The target is the type 3 secretion system needle filament protein of Shigella flexneri.

Target sequence: MSVTVPNDDWTLSSLSETFDDGTQTLQGELTLALDKLAKNPSNPQLLAEYQSKLSEYTLYRNAQSNTVKVIKDVDAAIIQNFR

Starting minibinder sequence: DSPASSIRAFNAIINASEKVADIVQQLVELFGPDSPVVRSAARSAYSVLEDILRIVEAHPLASKKMIRRMRRIVRRGRRLAQ

Computed backbone of the complex, before any changes:
């Protein structure tokens, strides 16, 4: 009848941390692309690379936000309805 | 508590699990299957889906239909994480 939810090592927390790490990786790539563009701002290839990295970062952030919401809903459903 | 409350919770959990698989599939389609950040997210999501399946399978009120749905979601997660 009741279901035990694991502690802080629960796999749902691990997925959230994995998305955090991926976001930081992509943010770093975006920052590097911006720094390169700032040093040579009329180079069209550097602009395209920056825009590509910005798009990748933005899409990944959206995926992260949606996944975090879903994880929290699963936690709530387990805790509140599987006591 | 009531059987109806538990069924709603199972459906919510299974629907959320499907959304996780959908999100990972969208990342694979957008970034390509070889993206390191997507590979890492896909493997972690597969692990979460396996844990959810174990919870669902162990619950005395889980129906065979609920378990089959969850197993299909886990298989999809495994393919995405390959």
């Amino acid at each position: 009848m009741s279901v035990t939810v694991p502690n802080d090592d629960w796999t749902l927390s691990s997925l959230s941390e994995t998305f955090d790490d991926g976001t930081q990786t992509l943010q770093g790539e975006l920052t590097l692309a911006l720094d390169k563009l700032a040093k040579n701002p009329s180079n069209p290839q550097l602009l395209a690379e920056y825009q590509s990295k910005l798009s990748e970062y933005t899409l990944y952030r959206n995926a992260q936000s949606n996944t975090v919401k879903v994880i929290k809903d699963v936690d709530a459903a387990i805790i509140q309805n599987f006591r | 508590d009531s059987p109806a409350s538990s069924i709603r919770a199972f459906n919510a959990i299974i629907n959320a699990s499907e959304k996780v698989a959908d999100i990972v599939q969208q990342l694979v389609e957008l970034f390509g299957p070889d993206s390191p950040v997507v590979r890492s997210a896909a493997r972690s999501a597969y692990s979460v889906l396996e844990d959810i399946l174990r919870i669902v399978e162990a619950h005395p009120l889980a129906s065979k239909k609920m378990i089959r749905r969850m197993r299909r979601i886990v298989r999809r997660g495994r393919r995405l994480a390959q």

All structures are computed models, and the effects on binding are estimates drawn from them that no experiment has tested.

## Round 1: Positions 41, 52 and 55

The binder mutations Ala41→Ile, Ile52→Leu and Ile55→Arg, all in helix 2, raise predicted affinity sharply and give the new working design. Ile41 reaches target Thr18 as well as Phe19, which alanine already touched, and Leu52 settles against target Val74, previously only grazed. Arg55 retains target Trp10 but exchanges Phe82 for Ile78. Fuller nonpolar packing plausibly outweighs the contacts lost elsewhere, although this round cannot apportion the credit.

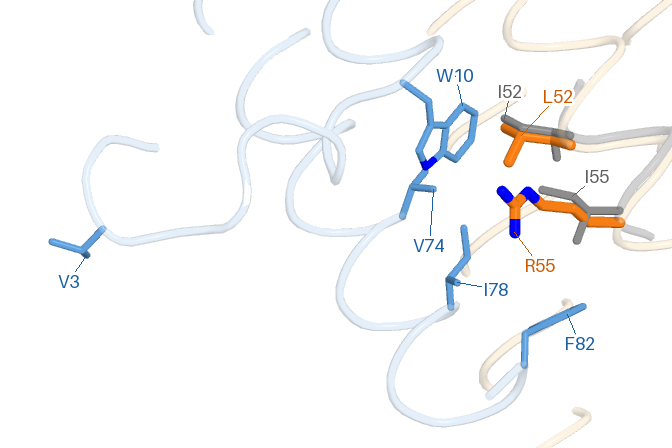
Ile55→Arg and Ile52→Leu near target Trp10, Val74, Ile78 and Phe82, with old side chains gray, new ones orange and target residues blue. In every panel, a dashed line is a polar contact in that particular model; only those that persist from model to model count as bonds in the text.

## Round 2: Position 5

Ser5→Glu, in helix 1, is predicted to strengthen binding and is carried forward. Serine's hydrogen bond to target Asn81 gives way to a glancing contact, which does not explain the gain. The benefit may lie farther along the helix, where binder Ile23 and Leu27 recover their contacts with target Ala63 and Tyr60, respectively.

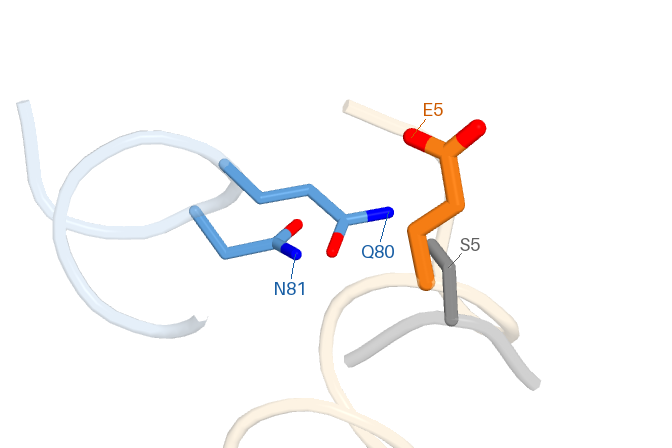
Ser5→Glu beside target Gln80 and Asn81.

## Round 3: Positions 28, 41 and 44

With Val28→Lys, Ile41→Val and Ser44→Ile, the design ranks far lower and is set aside. No reliable bound arrangement emerges, so only the former contacts offer clues. In the working design, Val28 has no consistent partner, Ile41 lies against target Thr18 and Phe19, and Ser44 hydrogen-bonds to the backbone of target Leu15. Isoleucine lacks the hydroxyl for that bond, and valine shortens the side chain at 41; either could contribute.

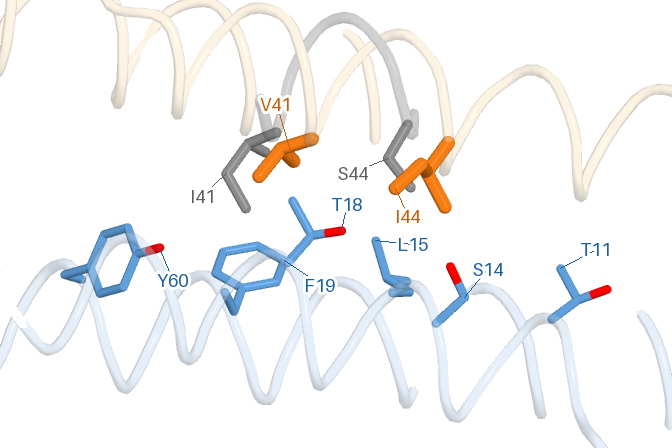
Ser44→Ile and Ile41→Val with target Leu15, Thr18 and Phe19.

## Round 4: Positions 1 and 6

Asp1→Ser and Ser6→Gln leave predicted affinity essentially unchanged, and the working design stands. At the binder's N-terminus, Ser1 hydrogen-bonds to target Asn81 and the backbone of Gln80, residues that aspartate only brushed. Gln6 rests against Asn81 without serine's hydrogen bond. Binder Leu27, Phe31 and Leu52 each lose some packing, perhaps offsetting the new polar contacts.

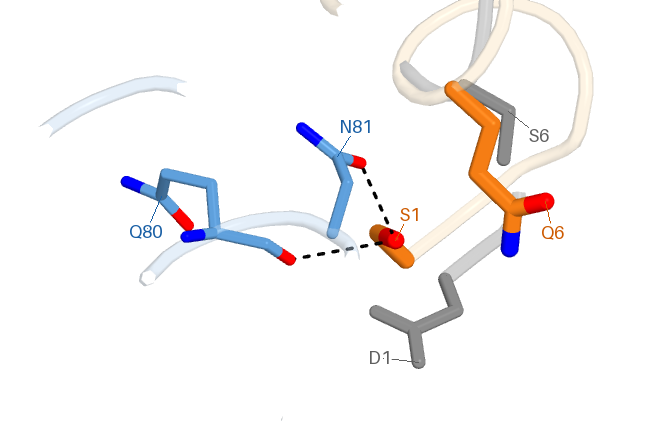
Asp1→Ser and Ser6→Gln beside target Gln80 and Asn81.

## Round 5: Positions 1, 5 and 9

Predicted affinity falls with Asp1→Leu, Glu5→Gln and Ala9→Phe, and none is retained. Leu1 meets target Asn81 and Phe82, Gln5 leans on Asn81, and Phe9 leaves alanine's partner, Asn81, for target Val5, Pro6, Ala77 and Ile78. Meanwhile, binder Ser44 loses its hold on target Leu15, and binder Val48 parts from target Leu12. The added bulk may shift the binder, buying contacts for helix 1 at the expense of helix 2.

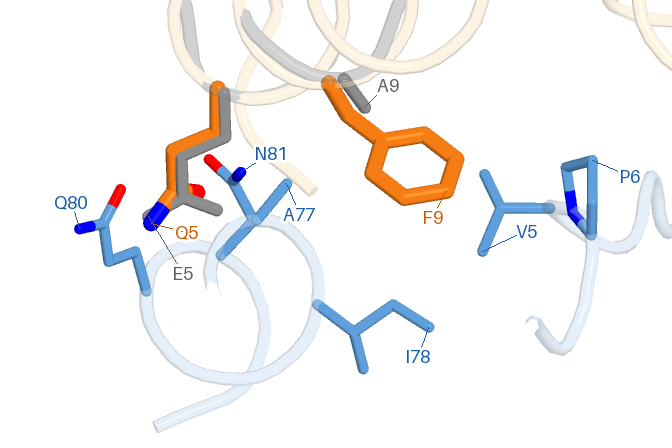
Ala9→Phe and Glu5→Gln near target Val5, Pro6, Ala77, Ile78 and Asn81, with the old binder overlaid on the new pose.

## Round 6: Positions 31, 37 and 55

Phe31→Asn, Val37→Met and Arg55→Trp are predicted to weaken binding greatly and are discarded. The complex cannot be modeled with confidence. Beforehand, binder Phe31 and Val37 both adjoin target Tyr60, while Arg55 lies along target Ile78 and Phe82. A small polar asparagine would remove nonpolar surface near Tyr60, and the other replacements might crowd their sites, but these effects cannot be separated.

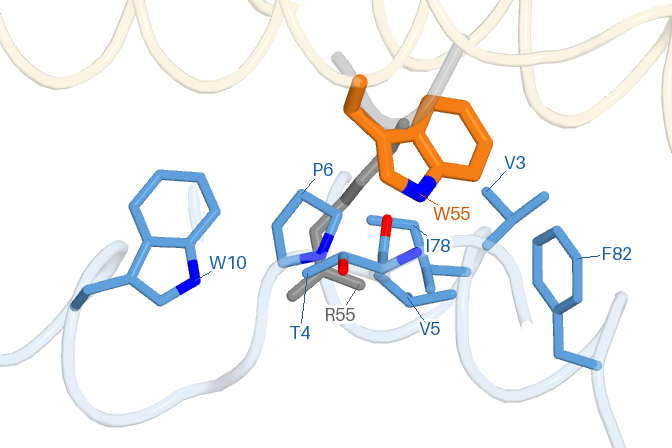
Arg55→Trp with target Trp10, Ile78 and Phe82.

## Round 7: Positions 6, 44 and 55

The variant carrying Ser6→Tyr, Ser44→Ile and Arg55→Val ranks far below the working design. Tyr6 and Ile44 still touch target Asn81 and Leu15, respectively, but the serines' hydrogen bonds disappear. Val55 keeps target Phe82 and loses Ile78, while helix 1 loses target Ala63 and Thr67. Ile44 again accompanies a large drop, suggesting that a branched nonpolar group fits poorly beside the target backbone, though it is not tested alone.

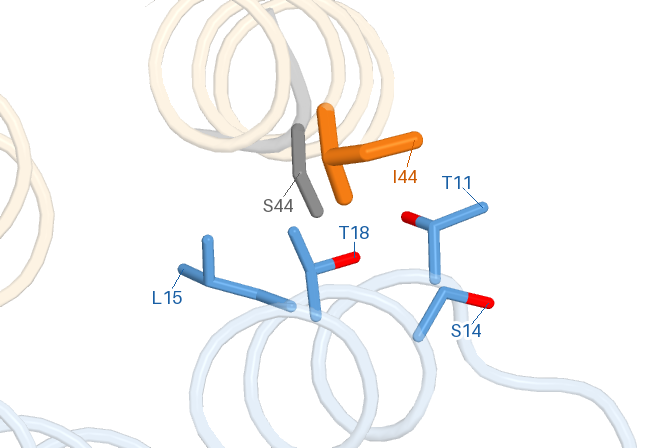
Ser44→Ile among target Thr11, Ser14, Leu15 and Thr18.

## Round 8: Position 41

The single reversion Ile41→Ala lowers predicted affinity, so isoleucine stays. Alanine maintains contact with target Phe19 but no longer reaches Thr18, and binder Ile23 and Leu52 also lose packing. This comparison isolates a contribution from one of the round 1 mutations: the larger side chain probably fills space between helix 2 and the target that a methyl group leaves open.

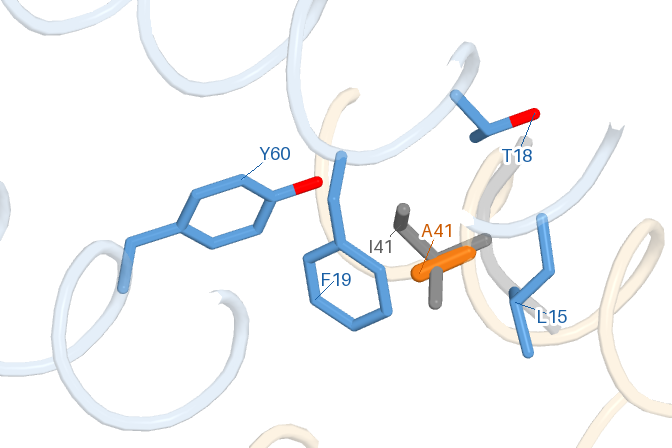
Ile41→Ala with target Leu15, Thr18, Phe19 and Tyr60.

## Round 9: Positions 1, 31 and 44

Together, Asp1→Ser, Phe31→Met and Ser44→Gly are predicted to weaken binding and are not adopted. Ser1 gains a hydrogen bond to target Asn81, while Met31 preserves contact with target Leu26 and Glu56 but not Tyr60. Gly44 gives up the hydrogen bond to target Leu15 and scarcely reaches that residue. Glycine also tends to destabilize helices, a possible further cost in the middle of helix 2.

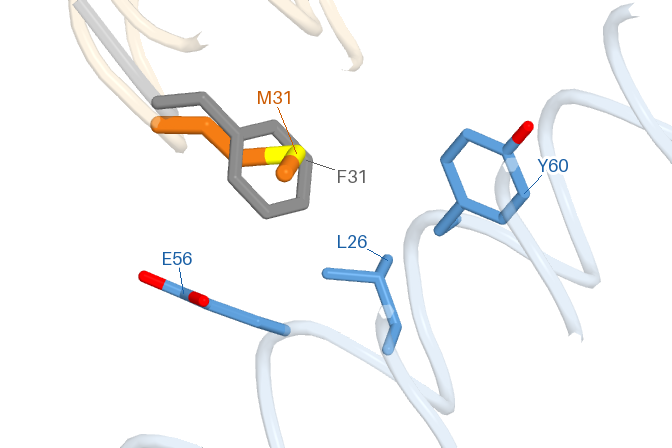
Phe31→Met beside target Leu26, Glu56 and Tyr60.

## Round 10: Positions 31, 37 and 41

Predicted affinity falls steeply with Phe31→Arg, Val37→Met and Ile41→Val, leaving the working design in place. Arg31 forms salt bridges with target Glu29 and Glu56, but approaches the like-charged Lys53 and abandons Leu26 and Tyr60. Met37 trades target Thr25 for Leu26, and Val41 keeps isoleucine's partners. Salt bridges carry a desolvation cost and may be poor compensation for aromatic packing, although the other mutations could share responsibility.

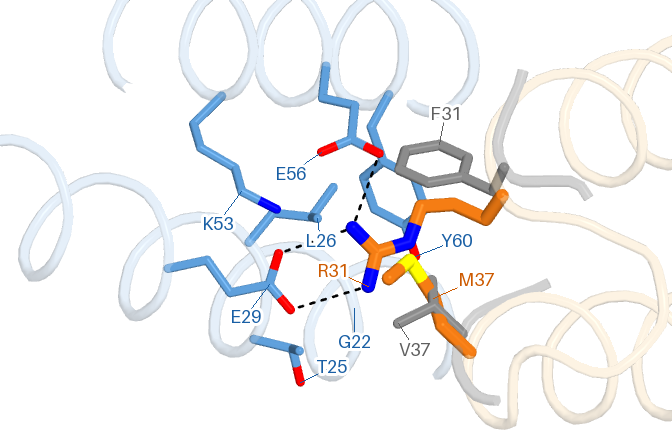
Phe31→Arg and Val37→Met with target Leu26, Glu29, Lys53, Glu56 and Tyr60.

## Round 11: Positions 6, 31 and 47

A design with Ser6→Gln, Phe31→Met and Ser47→Ile ranks about level with the working design, which is retained. Gln6 loses the hydrogen bond to target Asn81, Met31 again misses target Tyr60, and position 47 only skims target Thr11 with either side chain. Since Met31 is tolerated here and Ser1 in round 4, Gly44 becomes the likeliest source of the loss in round 9.

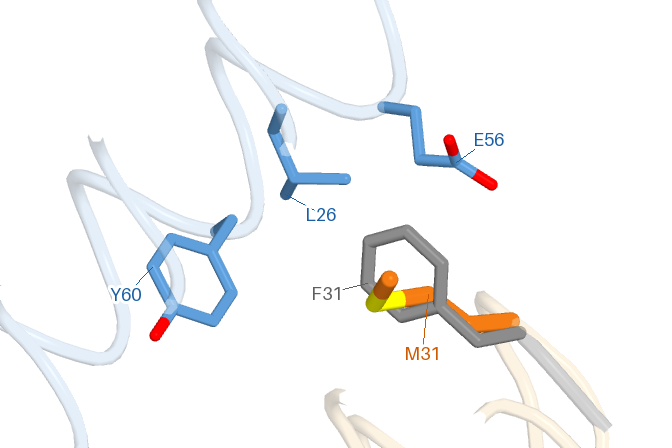
Phe31→Met with target Leu26, Glu56 and Tyr60.

## Round 12: Positions 1, 6 and 12

With Asp1→Ser, Ser6→Gln and Ala12→Ile, predicted affinity rises, and all three enter the working design. Ser1 takes over from position 6 in hydrogen-bonding to target Asn81. In helix 1, Ile12 sits against target Asp73 and Ala77, whereas alanine hardly reached Ala77. The first two mutations were neutral together in round 4, so the difference points to Ile12, which presumably closes a gap between the helices.

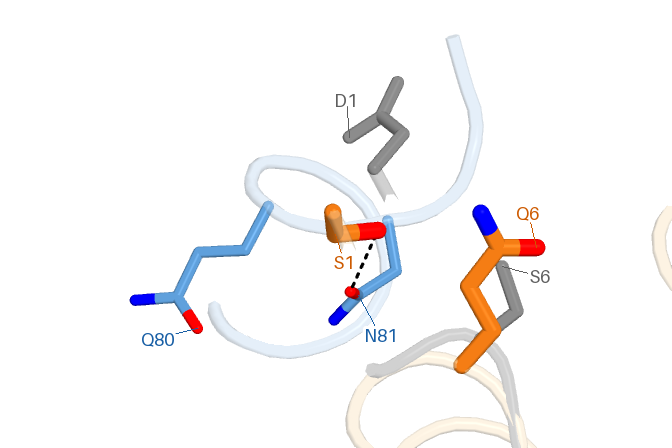
Asp1→Ser and Ser6→Gln near target Gln80 and Asn81.

## Round 13: Positions 10 and 30

Phe10→Leu and Leu30→Gly are predicted to strengthen binding, and both are kept. Each reduces direct contact: Leu10 only grazes target Phe82, and Gly30 leaves target Glu56 and nearly loses Leu59. However, binder Ile13, Phe31 and Val37 gain target Ala77, Leu59 and Leu26, respectively. Trimming helix 1 may let these residues seat more closely, though the share of each mutation is unknown.

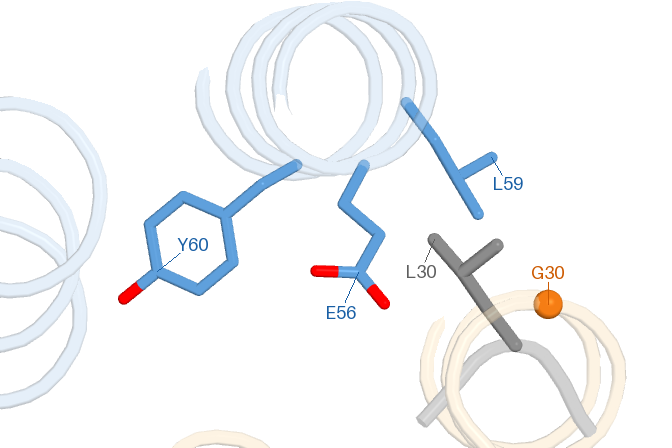
Leu30→Gly beside target Glu56, Leu59 and Tyr60.

## Round 14: Position 31

On its own, Phe31→Met makes no appreciable difference to predicted affinity, and phenylalanine remains. Methionine covers target Leu26, Glu56 and Tyr60, giving up only Leu59. A large, flexible nonpolar side chain thus appears able to substitute for the aromatic ring.

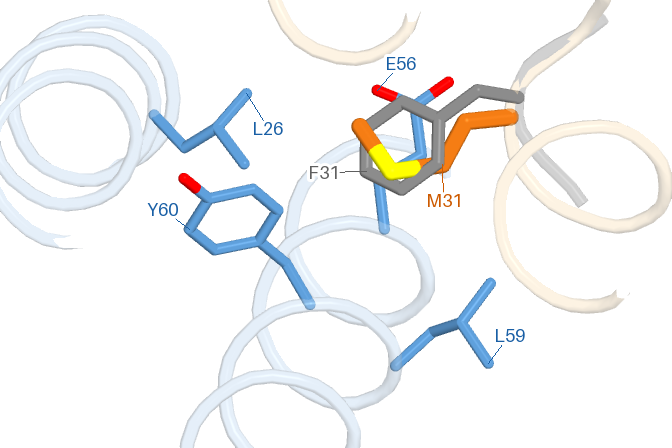
Phe31→Met among target Leu26, Glu56, Leu59 and Tyr60.

## Round 15: Positions 30 and 45

The design ranks lower with Gly30→Val and Ala45→Ile, so both are dropped. Val30 and Ile45 turn marginal contacts with target Leu59 and Leu15, respectively, into firmer ones. Packing is redistributed along helix 1, however, with some gains but with binder Ile23 losing target Thr67 and binder Leu27 losing target Phe19. The extra volume may disturb the fit at the center of the interface.

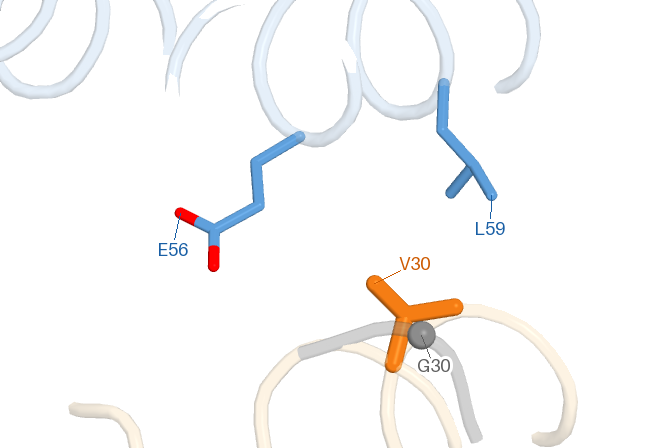
Gly30→Val near target Glu56 and Leu59.

## Round 16: Positions 12 and 31

Ile12→Asn with Phe31→Arg is predicted to weaken binding, and the working design is unchanged. Asn12 loses target Asp73 and retains only a trace of contact with Ala77. As in round 10, Arg31 pairs with target Glu29 and Glu56 close to Lys53, here surrendering Leu26, Leu59 and Tyr60. Both mutations put polar groups where nonpolar ones had packed, a plausible shared reason for the decline.

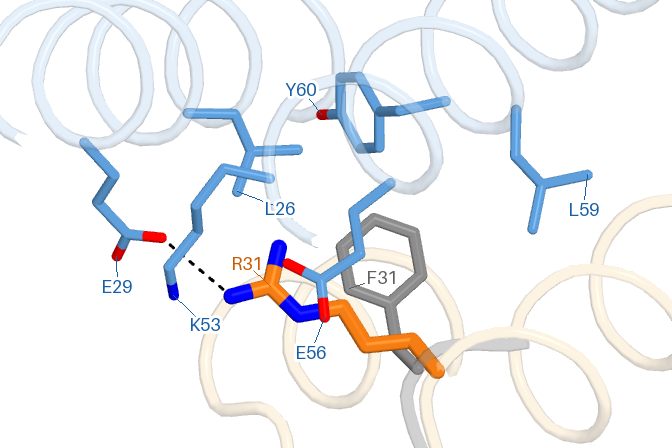
Phe31→Arg with target Leu26, Glu29, Lys53, Glu56, Leu59 and Tyr60.

## Round 17: Positions 45 and 48

Predicted affinity holds roughly steady with Ala45→Leu and Val48→Tyr, which are not carried forward. Leu45 makes fuller contact with target Leu15. Tyr48 also touches Leu15, but exchanges target Thr11 and Leu12 for Ser13. Binder Ile12, Lys19 and Ile23 lose contacts while others form, so helix 2 seems to accommodate this bulk without net benefit.

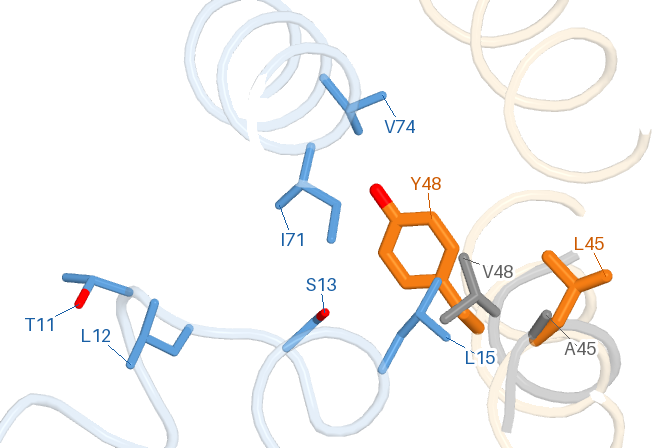
Val48→Tyr and Ala45→Leu near target Thr11, Leu12, Ser13 and Leu15.

## Round 18: Positions 31, 55 and 59

The combination of Phe31→Met, Arg55→Lys and His59→Asn ranks alongside the working design and does not replace it. Met31 again lacks target Leu59. Lys55 preserves arginine's contacts with target Asp8 and Ile78 and adds a salt bridge to Asp8, while Asn59, in the loop after helix 2, loses histidine's contact with target Phe82. These changes may cancel, or each may matter little.

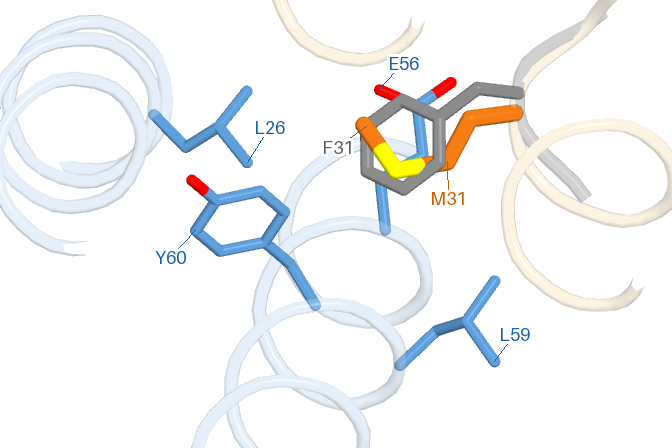
Phe31→Met beside target Leu26, Glu56, Leu59 and Tyr60.

## The final design and the target's preferences

The best design overall is that of round 13, with predicted affinity far above the start and a confidently modeled interface. It carries Asp1→Ser, Ser5→Glu, Ser6→Gln, Phe10→Leu, Ala12→Ile, Leu30→Gly, Ala41→Ile, Ile52→Leu and Ile55→Arg.

Final sequence: SSPAEQIRALNIIINASEKVADIVQQLVEGFGPDSPVVRSIARSAYSVLEDLLRRVEAHPLASKKMIRRMRRIVRRGRRLAQ

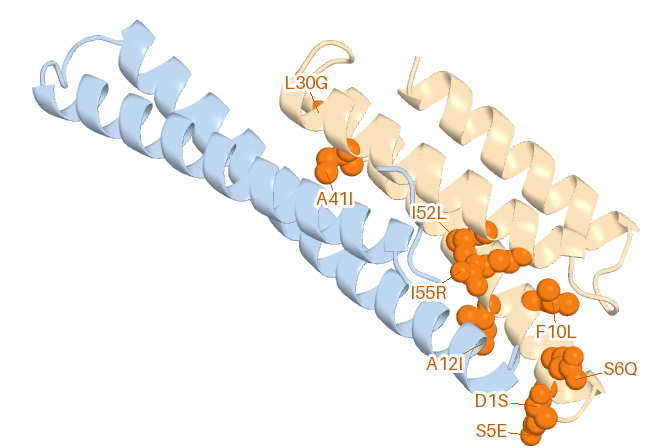
The final complex, with the target pale blue, the binder pale orange and side chains that differ from the start as orange spheres.

The predictions favor a largely nonpolar face spread over two binder helices. In helix 1, Ala9, Ile12, Ile13, Lys19, Ile23 and Leu27 follow the target from Phe82 back to Tyr60. In helix 2, Val37, Ile41, Ser44 and Val48 cover the target from Leu26 back to Thr11. The clearest support is for isoleucine over alanine at binder positions 12 and 41, and for glutamate over serine at 5, although its own contacts do not explain why.

Binder position 31 favors a large nonpolar residue, phenylalanine or methionine, near target Leu26 and Tyr60. Position 44 appears to need a small hydrogen-bonding side chain beside the backbone of target Leu15, and position 55 suits arginine or lysine near target Asp8 and Ile78. On the weaker evidence of combined mutations, the predictions disfavor polar residues at binder positions 12 and 31, isoleucine or glycine at 44, and added bulk at 9, 30 or 37, even when these create new contacts.